The binder covers a helical surface on a putative WD-40 repeat protein from Streptomyces, where aromatic and aliphatic side chains lie among charged ones. The binder is a nanobody, numbered sequentially along its chain, as is the target. Every structure here is computed, and every statement about binding is inferred from those models, with nothing measured.

Target sequence: MGRQERPLDPGAGPEQRFAFALRKLRSEAGGPTYRAMAQRTPYTVSTLSRAAAGEQLPSLEVTLAYVAACGGDREEWERHWRQTSEEIALRAVEDDDAEPPYQGLARFEPGDHERFFGRDRE

Starting nanobody: QVQLVESGGSLVQPGGSLRLSCAASGRTEQVAAMGWFRQAPGKEREFVAAIGLSDVSTNYADSAKGRFTLSRDNTKNTVYLQMNSLKPDDTAVYYCAASYLYFPTRKESQYDYWGQGTQVTVSS

Predicted complex (target, then binder):
């Protein structure tokens, strides 16, 4: 349901761990609805809800708005955001060490991707 | 999935010193901060001190500043609370706690794992 948040697994990586921490902060603040929080920020209900969904690290600005709406400390959460961002960036560098298998050119093309019945085009 | 074991609690005279230890085991790679809380009889549990394991940033309650020092070992799995100039008011059960947050939070609700506590008694 869009109103109830999907469960998070802090062991699944830094994105879910960050979202888990935001949800705990919201719970500590008395569990304000995202609608109530949005009234105290320049962001929509959708933007705030997505910040704690665990799919991607939200921007620093969205994070700080969420934190402020929940009574959290700006400097502490900026530090947490920066270290989480660095963890994600380090993971991406390690993943990028592998050469793409079809590096004849950096983003061509079409017709070989897969698979079976389709090919196509669109 | 993270277990915390405190040790070092004891009976000590006013003005004395103690060193508390907290060892973390299990899935500790996600633990980014550790801290100490205490609860005296008839009182709510209160923040004492916390340390960020990566950057060694610290946060101390006013009652602890200048008397207590937090540190961590090289493995980042054990933290120590050196308590000096102990007073009867420091008598409490001291609890270790661990958090996913990269900063040493004062908020009890932001800690994800808790130890069972170790008793510190400061008495003549």
């Amino acid at each position: 349901m869009g109103r109830q948040e999907r469960p998070l697994d802090p062991g699944a990586g830094p994105e879910q761990r960050f979202a888990f921490a935001l949800r705990k902060l919201r719970s500590e603040a008395g569990g304000p609805t995202y609608r109530a929080m949005a009234q105290r920020t320049p962001y929509t209900v959708s933007t705030l809800s997505r910040a704690a969904a665990g799919e991607q690290l939200p921007s620093l600005e969205v994070t700080l708005a969420y934190v402020a709406a929940c009574g959290g400390d700006r400097e502490e959460w900026e530090r947490h955001w920066r270290q989480t961002s660095e963890e994600i960036a380090l993971r991406a560098v390690e993943d990028d060490d592998a050469e793409p298998p079809y590096q004849g050119l950096a983003r061509f093309e079409p017709g070989d991707h897969e698979r079976f019945f389709g090919r196509d085009r669109e | 999935q993270v277990q915390l074991v405190e040790s070092g609690g004891s009976l000590v005279q006013p003005g004395g010193s103690l060193r508390l230890s907290c060892a973390a085991s299990g899935r500790t790679e996600q633990v980014a901060a550790m801290g100490w809380f205490r609860q005296a009889p008839g009182k709510e549990r209160e923040f004492v001190a916390a340390i960020g394991l990566s950057d060694v940033s610290t946060n101390y309650a006013d009652s602890a500043k200048g008397r207590f020092t937090l540190s961590r070992d090289n493995t980042k799995n054990t933290v120590y609370l050196q308590m000096n100039s102990l007073k009867p008011d420091d008598t409490a059960v001291y609890y270790c706690a661990a958090s996913y947050l990269y900063f040493p939070t004062r908020k009890e609700s932001q800690y994800d794992y808790w130890g069972q506590g170790t008793q510190v008694t400061v008495s003549s």

In the starting model, CDR3 makes most of the contacts. Binder residues 100 to 103 run from the target's P10, R17 and F20 to its stretch between E76 and E87, while binder residues 109 to 112 gather near the target's K24 and E28. Each mutant is made from and compared with the incumbent, the best design up to that point.

## Mutant 1: D55L

D55L replaces a CDR2 aspartate that only grazes the target's R79 and Q83. The mutant underperforms by a wide margin in silico and cannot be placed reliably on the target. The aspartate may offer a useful negative charge near R79, which leucine cannot supply.

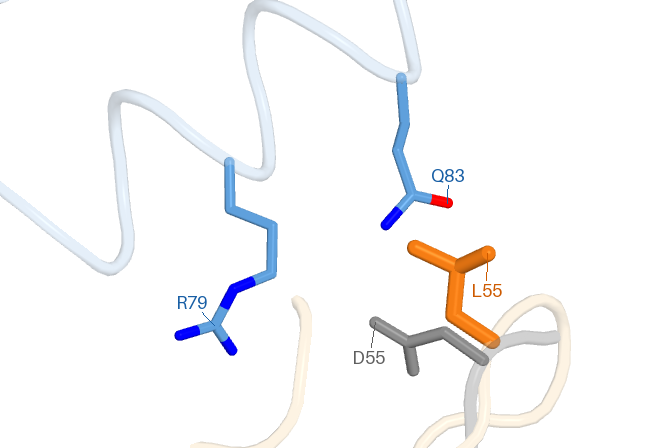
D55L is overlaid on the incumbent's pose near target R79 and Q83, with the old side chain gray, the new one orange and target residues blue. Throughout, dashed lines are the polar contacts of just the one model drawn; a bond that most other predictions lack is treated as absent in the text.

## Mutant 2: F103Y

F103Y adds a hydroxyl to a CDR3 ring that rests against the target's E76, W77 and H80. The change is predicted to impair binding severely, and no dependable pose emerges. The site may lack room for the hydroxyl, or a partner to repay the cost of stripping away its water.

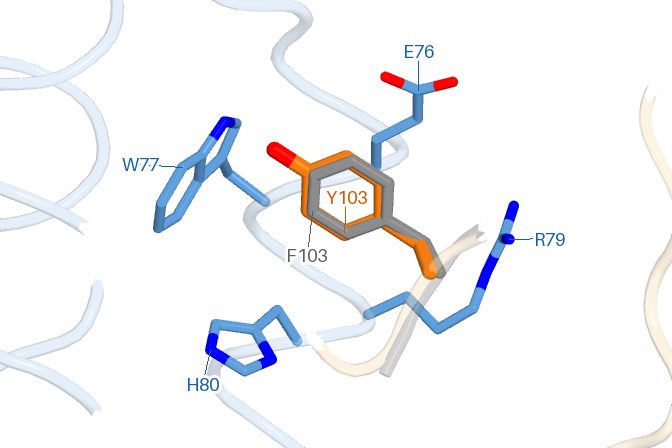
F103Y is overlaid on the incumbent's pose beside target E76, W77, R79 and H80.

## Mutant 3: S109Y

The binder's S109, in CDR3, lies against the target's E28 and hydrogen-bonds to it, while its backbone bonds to the target's K24. S109Y is predicted to weaken binding.

The tyrosine touches K24, L25 and E28 but keeps none of the serine's hydrogen bonds. The backbone bond to K24 from the binder's Y111 gives way to one from Q110, and the binder's L101 and F103 lose contact with target W77. The bulky ring probably shifts the loop, costing more than its own packing returns.

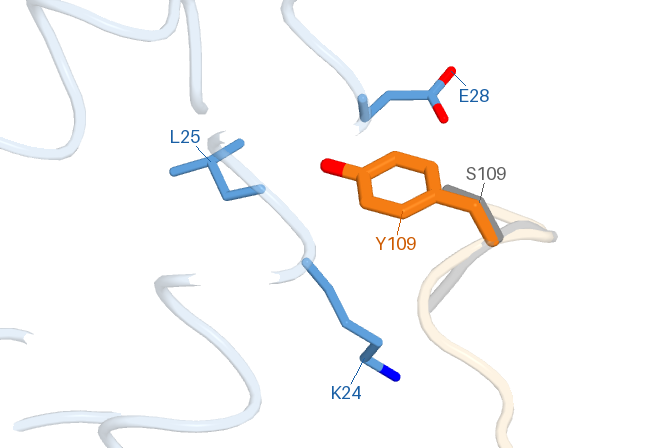
S109Y is shown with target K24, L25 and E28, with the earlier binder superimposed on the new pose.

## Mutant 4: Y100L

Y100L puts leucine in place of the CDR3 tyrosine that sits against the target's P10, R17 and F20. In silico, this mutant underperforms badly, leaving its position on the target uncertain. Proline, arginine and phenylalanine all pair well with a flat ring, so the loss of that shape is a plausible cause.

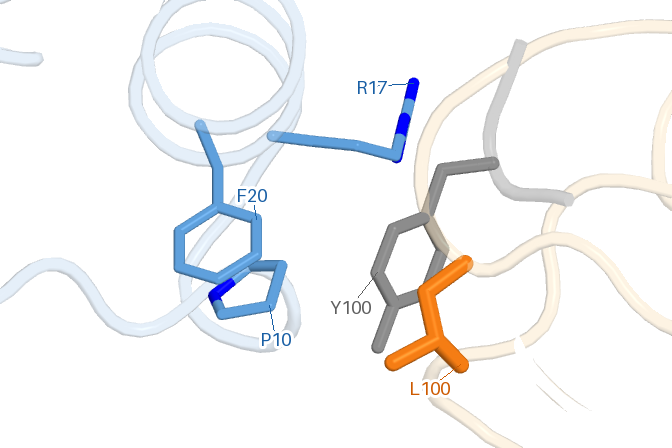
Y100L is shown with target P10, R17 and F20.

## Mutant 5: Y102I

The binder's Y102, also in CDR3, lies along the target's H80 and Q83, with a hydrogen bond to E87 and a backbone bond to H80. Y102I is predicted to weaken binding greatly, and the model settles on no trustworthy arrangement. Isoleucine has neither the ring nor the hydroxyl, and its branching near the backbone may also strain the loop.

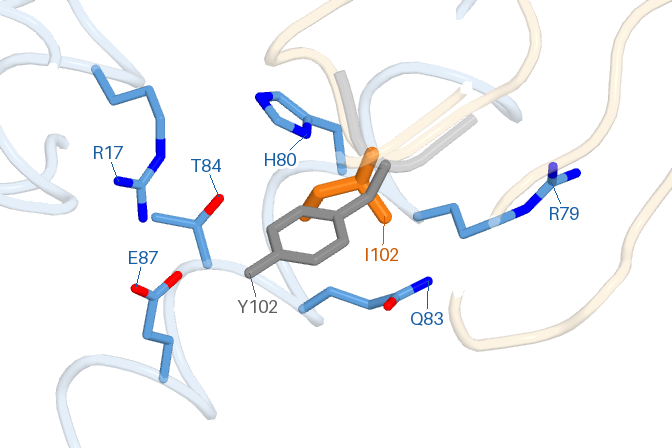
Y102I is overlaid on the incumbent's pose among target residues including H80, Q83 and E87.

## Mutant 6: Y102L

Y102L tests leucine at the same contact with target H80, Q83 and E87. Predicted binding is again heavily impaired, with no credible pose. Leucine branches farther from the backbone than isoleucine, so the missing ring and hydroxyl are the likelier shared cause. These mutants cannot separate the two features.

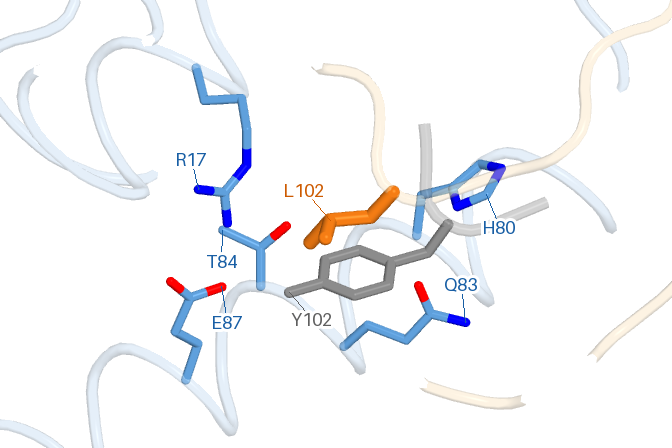
Y102L is shown with target R17, H80, Q83, T84 and E87.

## Mutant 7: F103K

F103K exchanges the binder ring that meets target E76, W77 and H80 for a flexible, positively charged chain. The mutant falls far short of the incumbent in silico and does not dock convincingly. Lysine could in principle pair with E76, but taken with F103Y, the result suggests that this site prefers a wholly nonpolar ring.

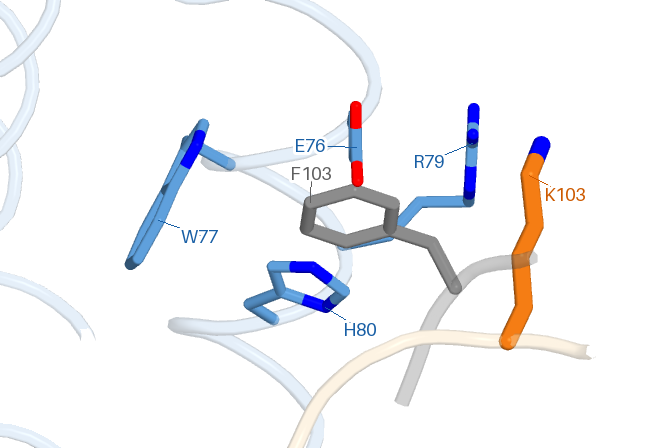
F103K is shown with target E76, W77, R79 and H80.

## Mutant 8: Y100V

Y100V shortens the binder side chain that spans target P10, R17 and F20. It is predicted to impair binding.

Valine still reaches R17 and F20, but not P10. In CDR1, the binder's Q30 moves from target R17 to P10, and its R27 gains a salt bridge with target D9. These adjustments apparently do not make up for the ring. Valine fares less badly than the larger leucine, so size alone does not explain this position.

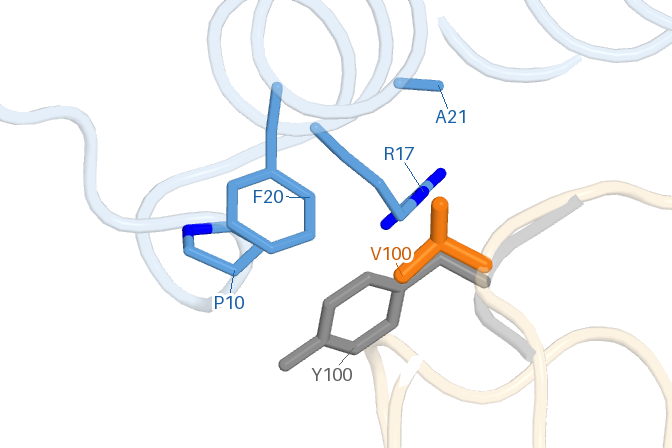
Y100V is shown with target P10, R17, F20 and A21.

## Mutant 9: Q110Y

Q110Y enlarges a CDR3 glutamine that makes only glancing contact with the target's K24, L25 and W77. A large loss of binding is predicted, and the complex becomes too uncertain to interpret. A rigid ring may not fit between the loop and the target, though the light original contacts offer little evidence.

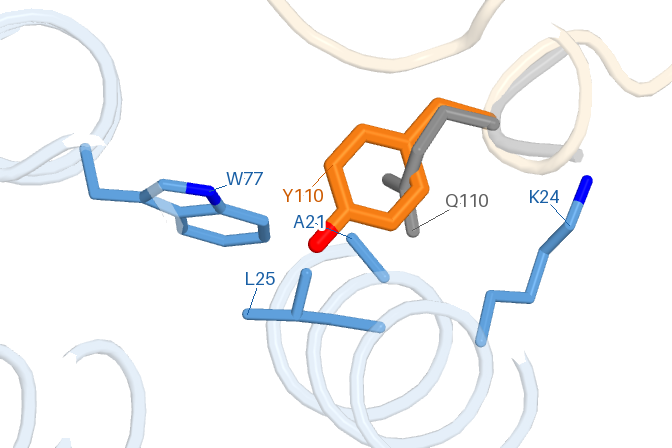
Q110Y is overlaid on the incumbent's pose near target A21, K24, L25 and W77.

## Mutant 10: D55V

D55V places a small, branched hydrophobe at the CDR2 position that skims target R79 and Q83. It underperforms sharply in silico, without a reliable pose. Valine and leucine now agree, which suggests that the aspartate's charge, or its influence on the shape of CDR2, matters more than its faint contact implies.

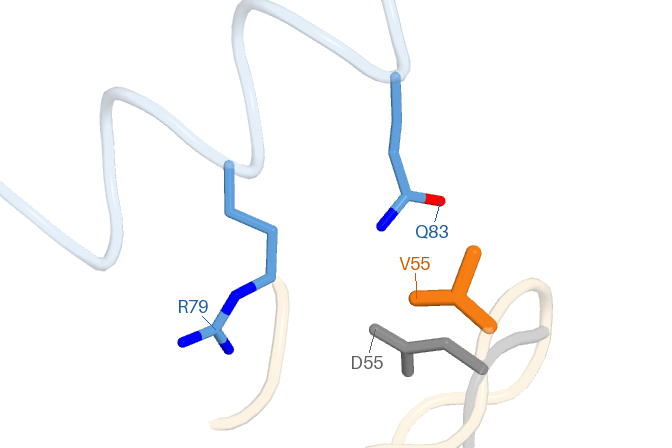
D55V is overlaid on the incumbent's pose near target R79 and Q83.

## Mutant 11: Y111F

Y111F removes the hydroxyl from a CDR3 tyrosine whose backbone hydrogen-bonds to target K24. The mutation is predicted to weaken binding drastically, and the nanobody's placement becomes doubtful. The contacts do not explain this, since phenylalanine has the same backbone. The hydroxyl may help support the loop within the binder.

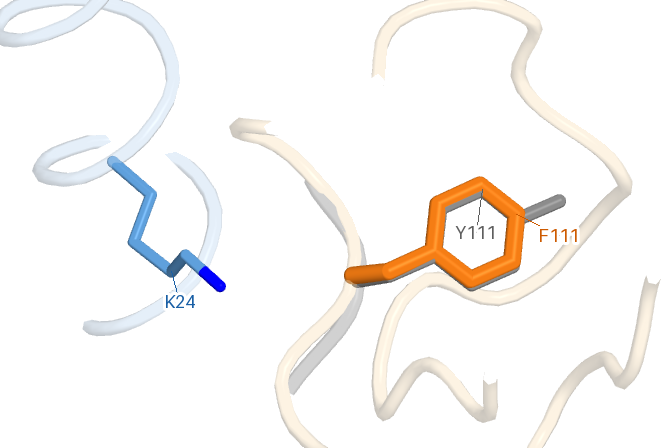
Y111F is overlaid on the incumbent's pose beside target K24.

## Mutant 12: D112V

D112V removes the CDR3 aspartate that forms a salt bridge with the target's K24. The mutant outperforms the starting design in silico and becomes the incumbent.

Valine settles against target F20, and the binder's Q110 gains a hydrogen bond to the backbone of target A21. The salt bridge is gone, as are the backbone bonds from binder S109 and Y111 to K24. Exposed salt bridges often contribute little because water competes for the charges, so a compact nonpolar contact and a slightly reseated loop may be worth more here.

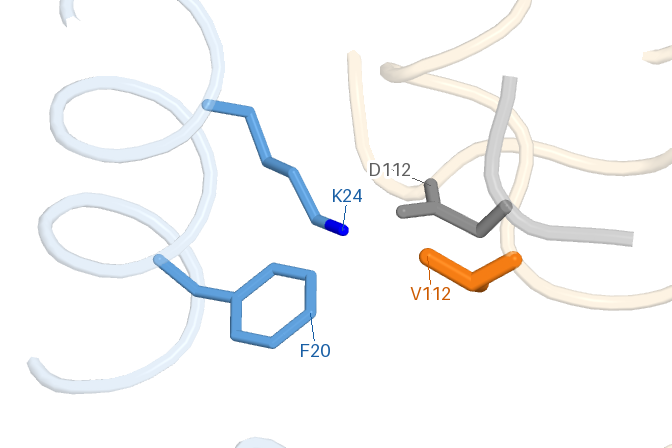
D112V is shown with target F20 and K24.

## Mutant 13: Y102L

With V112 in place, Y102L replaces the binder tyrosine that still lies on target H80 and Q83 and bonds to E87. The prediction is much weaker binding, with no well-defined pose. The gain at position 112 does not appear to lessen the need for this tyrosine.

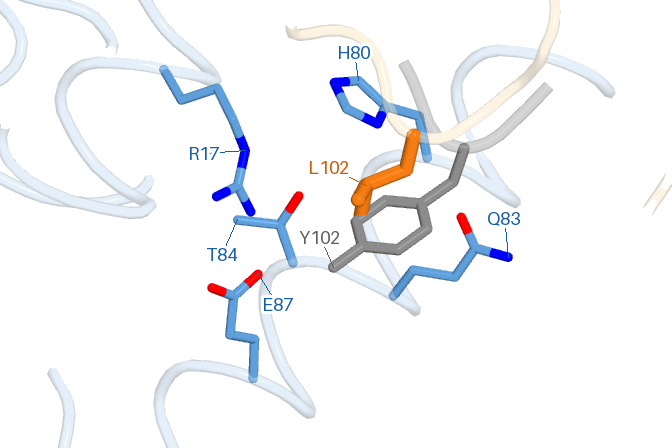
Y102L is shown in the V112 background with target R17, H80, Q83, T84 and E87.

## Mutant 14: V112M

V112M lengthens the binder side chain that touches target F20. This mutant underperforms the incumbent in silico, so valine stays. Methionine keeps the F20 contact and also reaches K24, but the extra reach brings no net benefit, perhaps because a flexible chain gives up more freedom on binding.

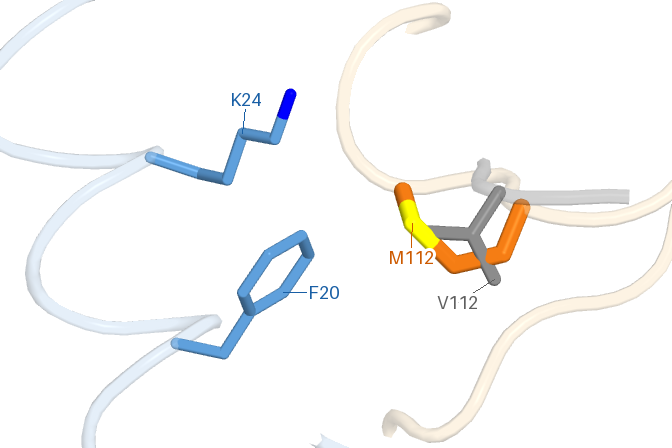
V112M is shown with target F20 and K24.

## Mutant 15: Y100F

Y100F takes the hydroxyl off the binder ring lying against target P10, R17 and F20. The change is predicted to improve binding, and the new incumbent carries both F100 and V112.

Phenylalanine touches the same target residues, so the contacts alone do not account for the gain. The tyrosine shows no hydrogen bond to the target, and dropping its hydroxyl may make the ring cheaper to bury.

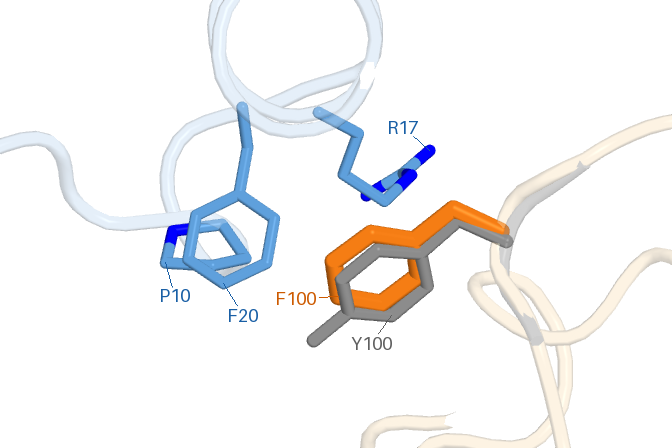
Y100F is shown with target P10, R17 and F20.

## Mutant 16: F100M

F100M swaps the binder ring at target P10, R17 and F20 for a flexible nonpolar chain. It is predicted to impair binding substantially.

Methionine retains P10 and R17 but loses F20. The binder's Q30 also leaves target R17, while its Q110 gains contact with K24. Together with leucine and valine, this suggests that the site needs aromatic shape as well as hydrophobicity.

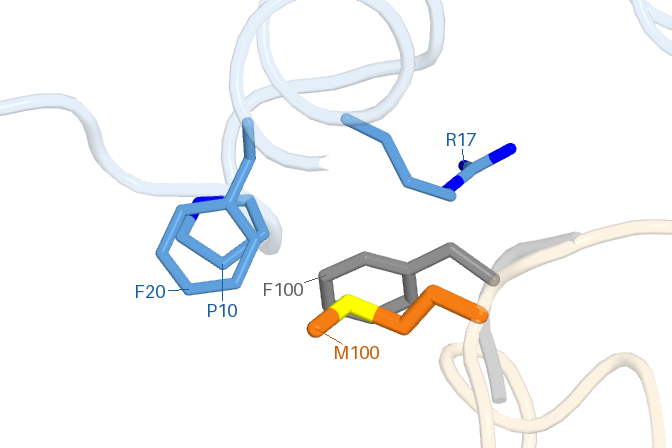
F100M is shown with target P10, R17 and F20.

## Mutant 17: Y102L

In the design carrying F100 and V112, Y102L removes the binder tyrosine's contacts with target H80, Q83 and E87. The mutant greatly underperforms in silico, and its pose is unresolved. The same result in every background tested points to a role for Y102 that the other mutations cannot replace.

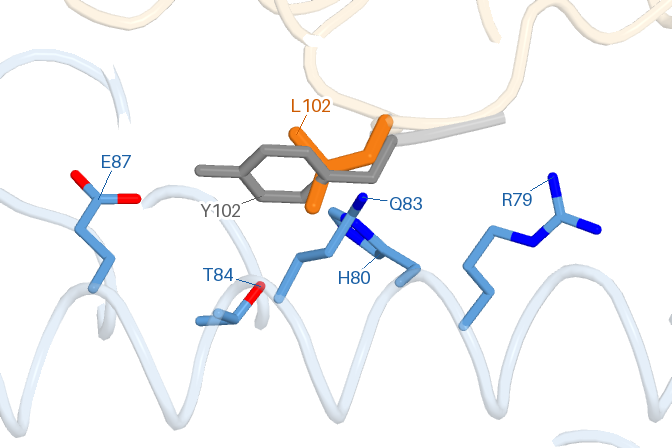
Y102L is shown in the F100 and V112 background with target R79, H80, Q83, T84 and E87.

## The resulting design

The best design carries Y100F and D112V. It has a confidently modelled interface and is predicted to bind far better than the starting nanobody.

Final sequence: QVQLVESGGSLVQPGGSLRLSCAASGRTEQVAAMGWFRQAPGKEREFVAAIGLSDVSTNYADSAKGRFTLSRDNTKNTVYLQMNSLKPDDTAVYYCAASFLYFPTRKESQYVYWGQGTQVTVSS

In this model, the binder's D55 forms a salt bridge with target R79, consistent with the proposed role for its charge. In CDR1, R27 bonds to the backbone of target G11, and Q30 rests on target R17. V112 is not among the main contacts here, so its benefit may owe something to how the loop sits.

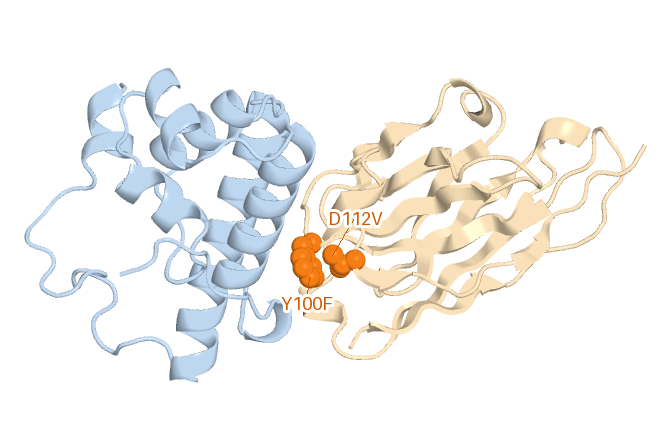
The final complex shows the target in pale blue and the binder in pale orange, with side chains that differ from the start as orange spheres.

## What this target wants

The predictions favor an aromatic core in CDR3. Binder position 100 does best with phenylalanine against target P10, R17 and F20, while position 102 favors tyrosine along H80 and Q83, within bonding reach of E87. Position 103 prefers phenylalanine against E76, W77 and H80. Between them, the binder's L101 contacts target A21, W77 and H80, though no mutant tests it.

Around that core, the models favor aspartate at binder position 55 near target R79, serine at 109 for E28, glutamine at 110 for the A21 backbone, tyrosine at 111 and compact valine at 112. The salt bridge to target K24 appears dispensable. The predictions argue against aliphatic replacements at 55, 100 or 102, a hydroxyl or positive charge at 103, tyrosine at 109 or 110, loss of the hydroxyl at 111, and lengthening 112 to methionine.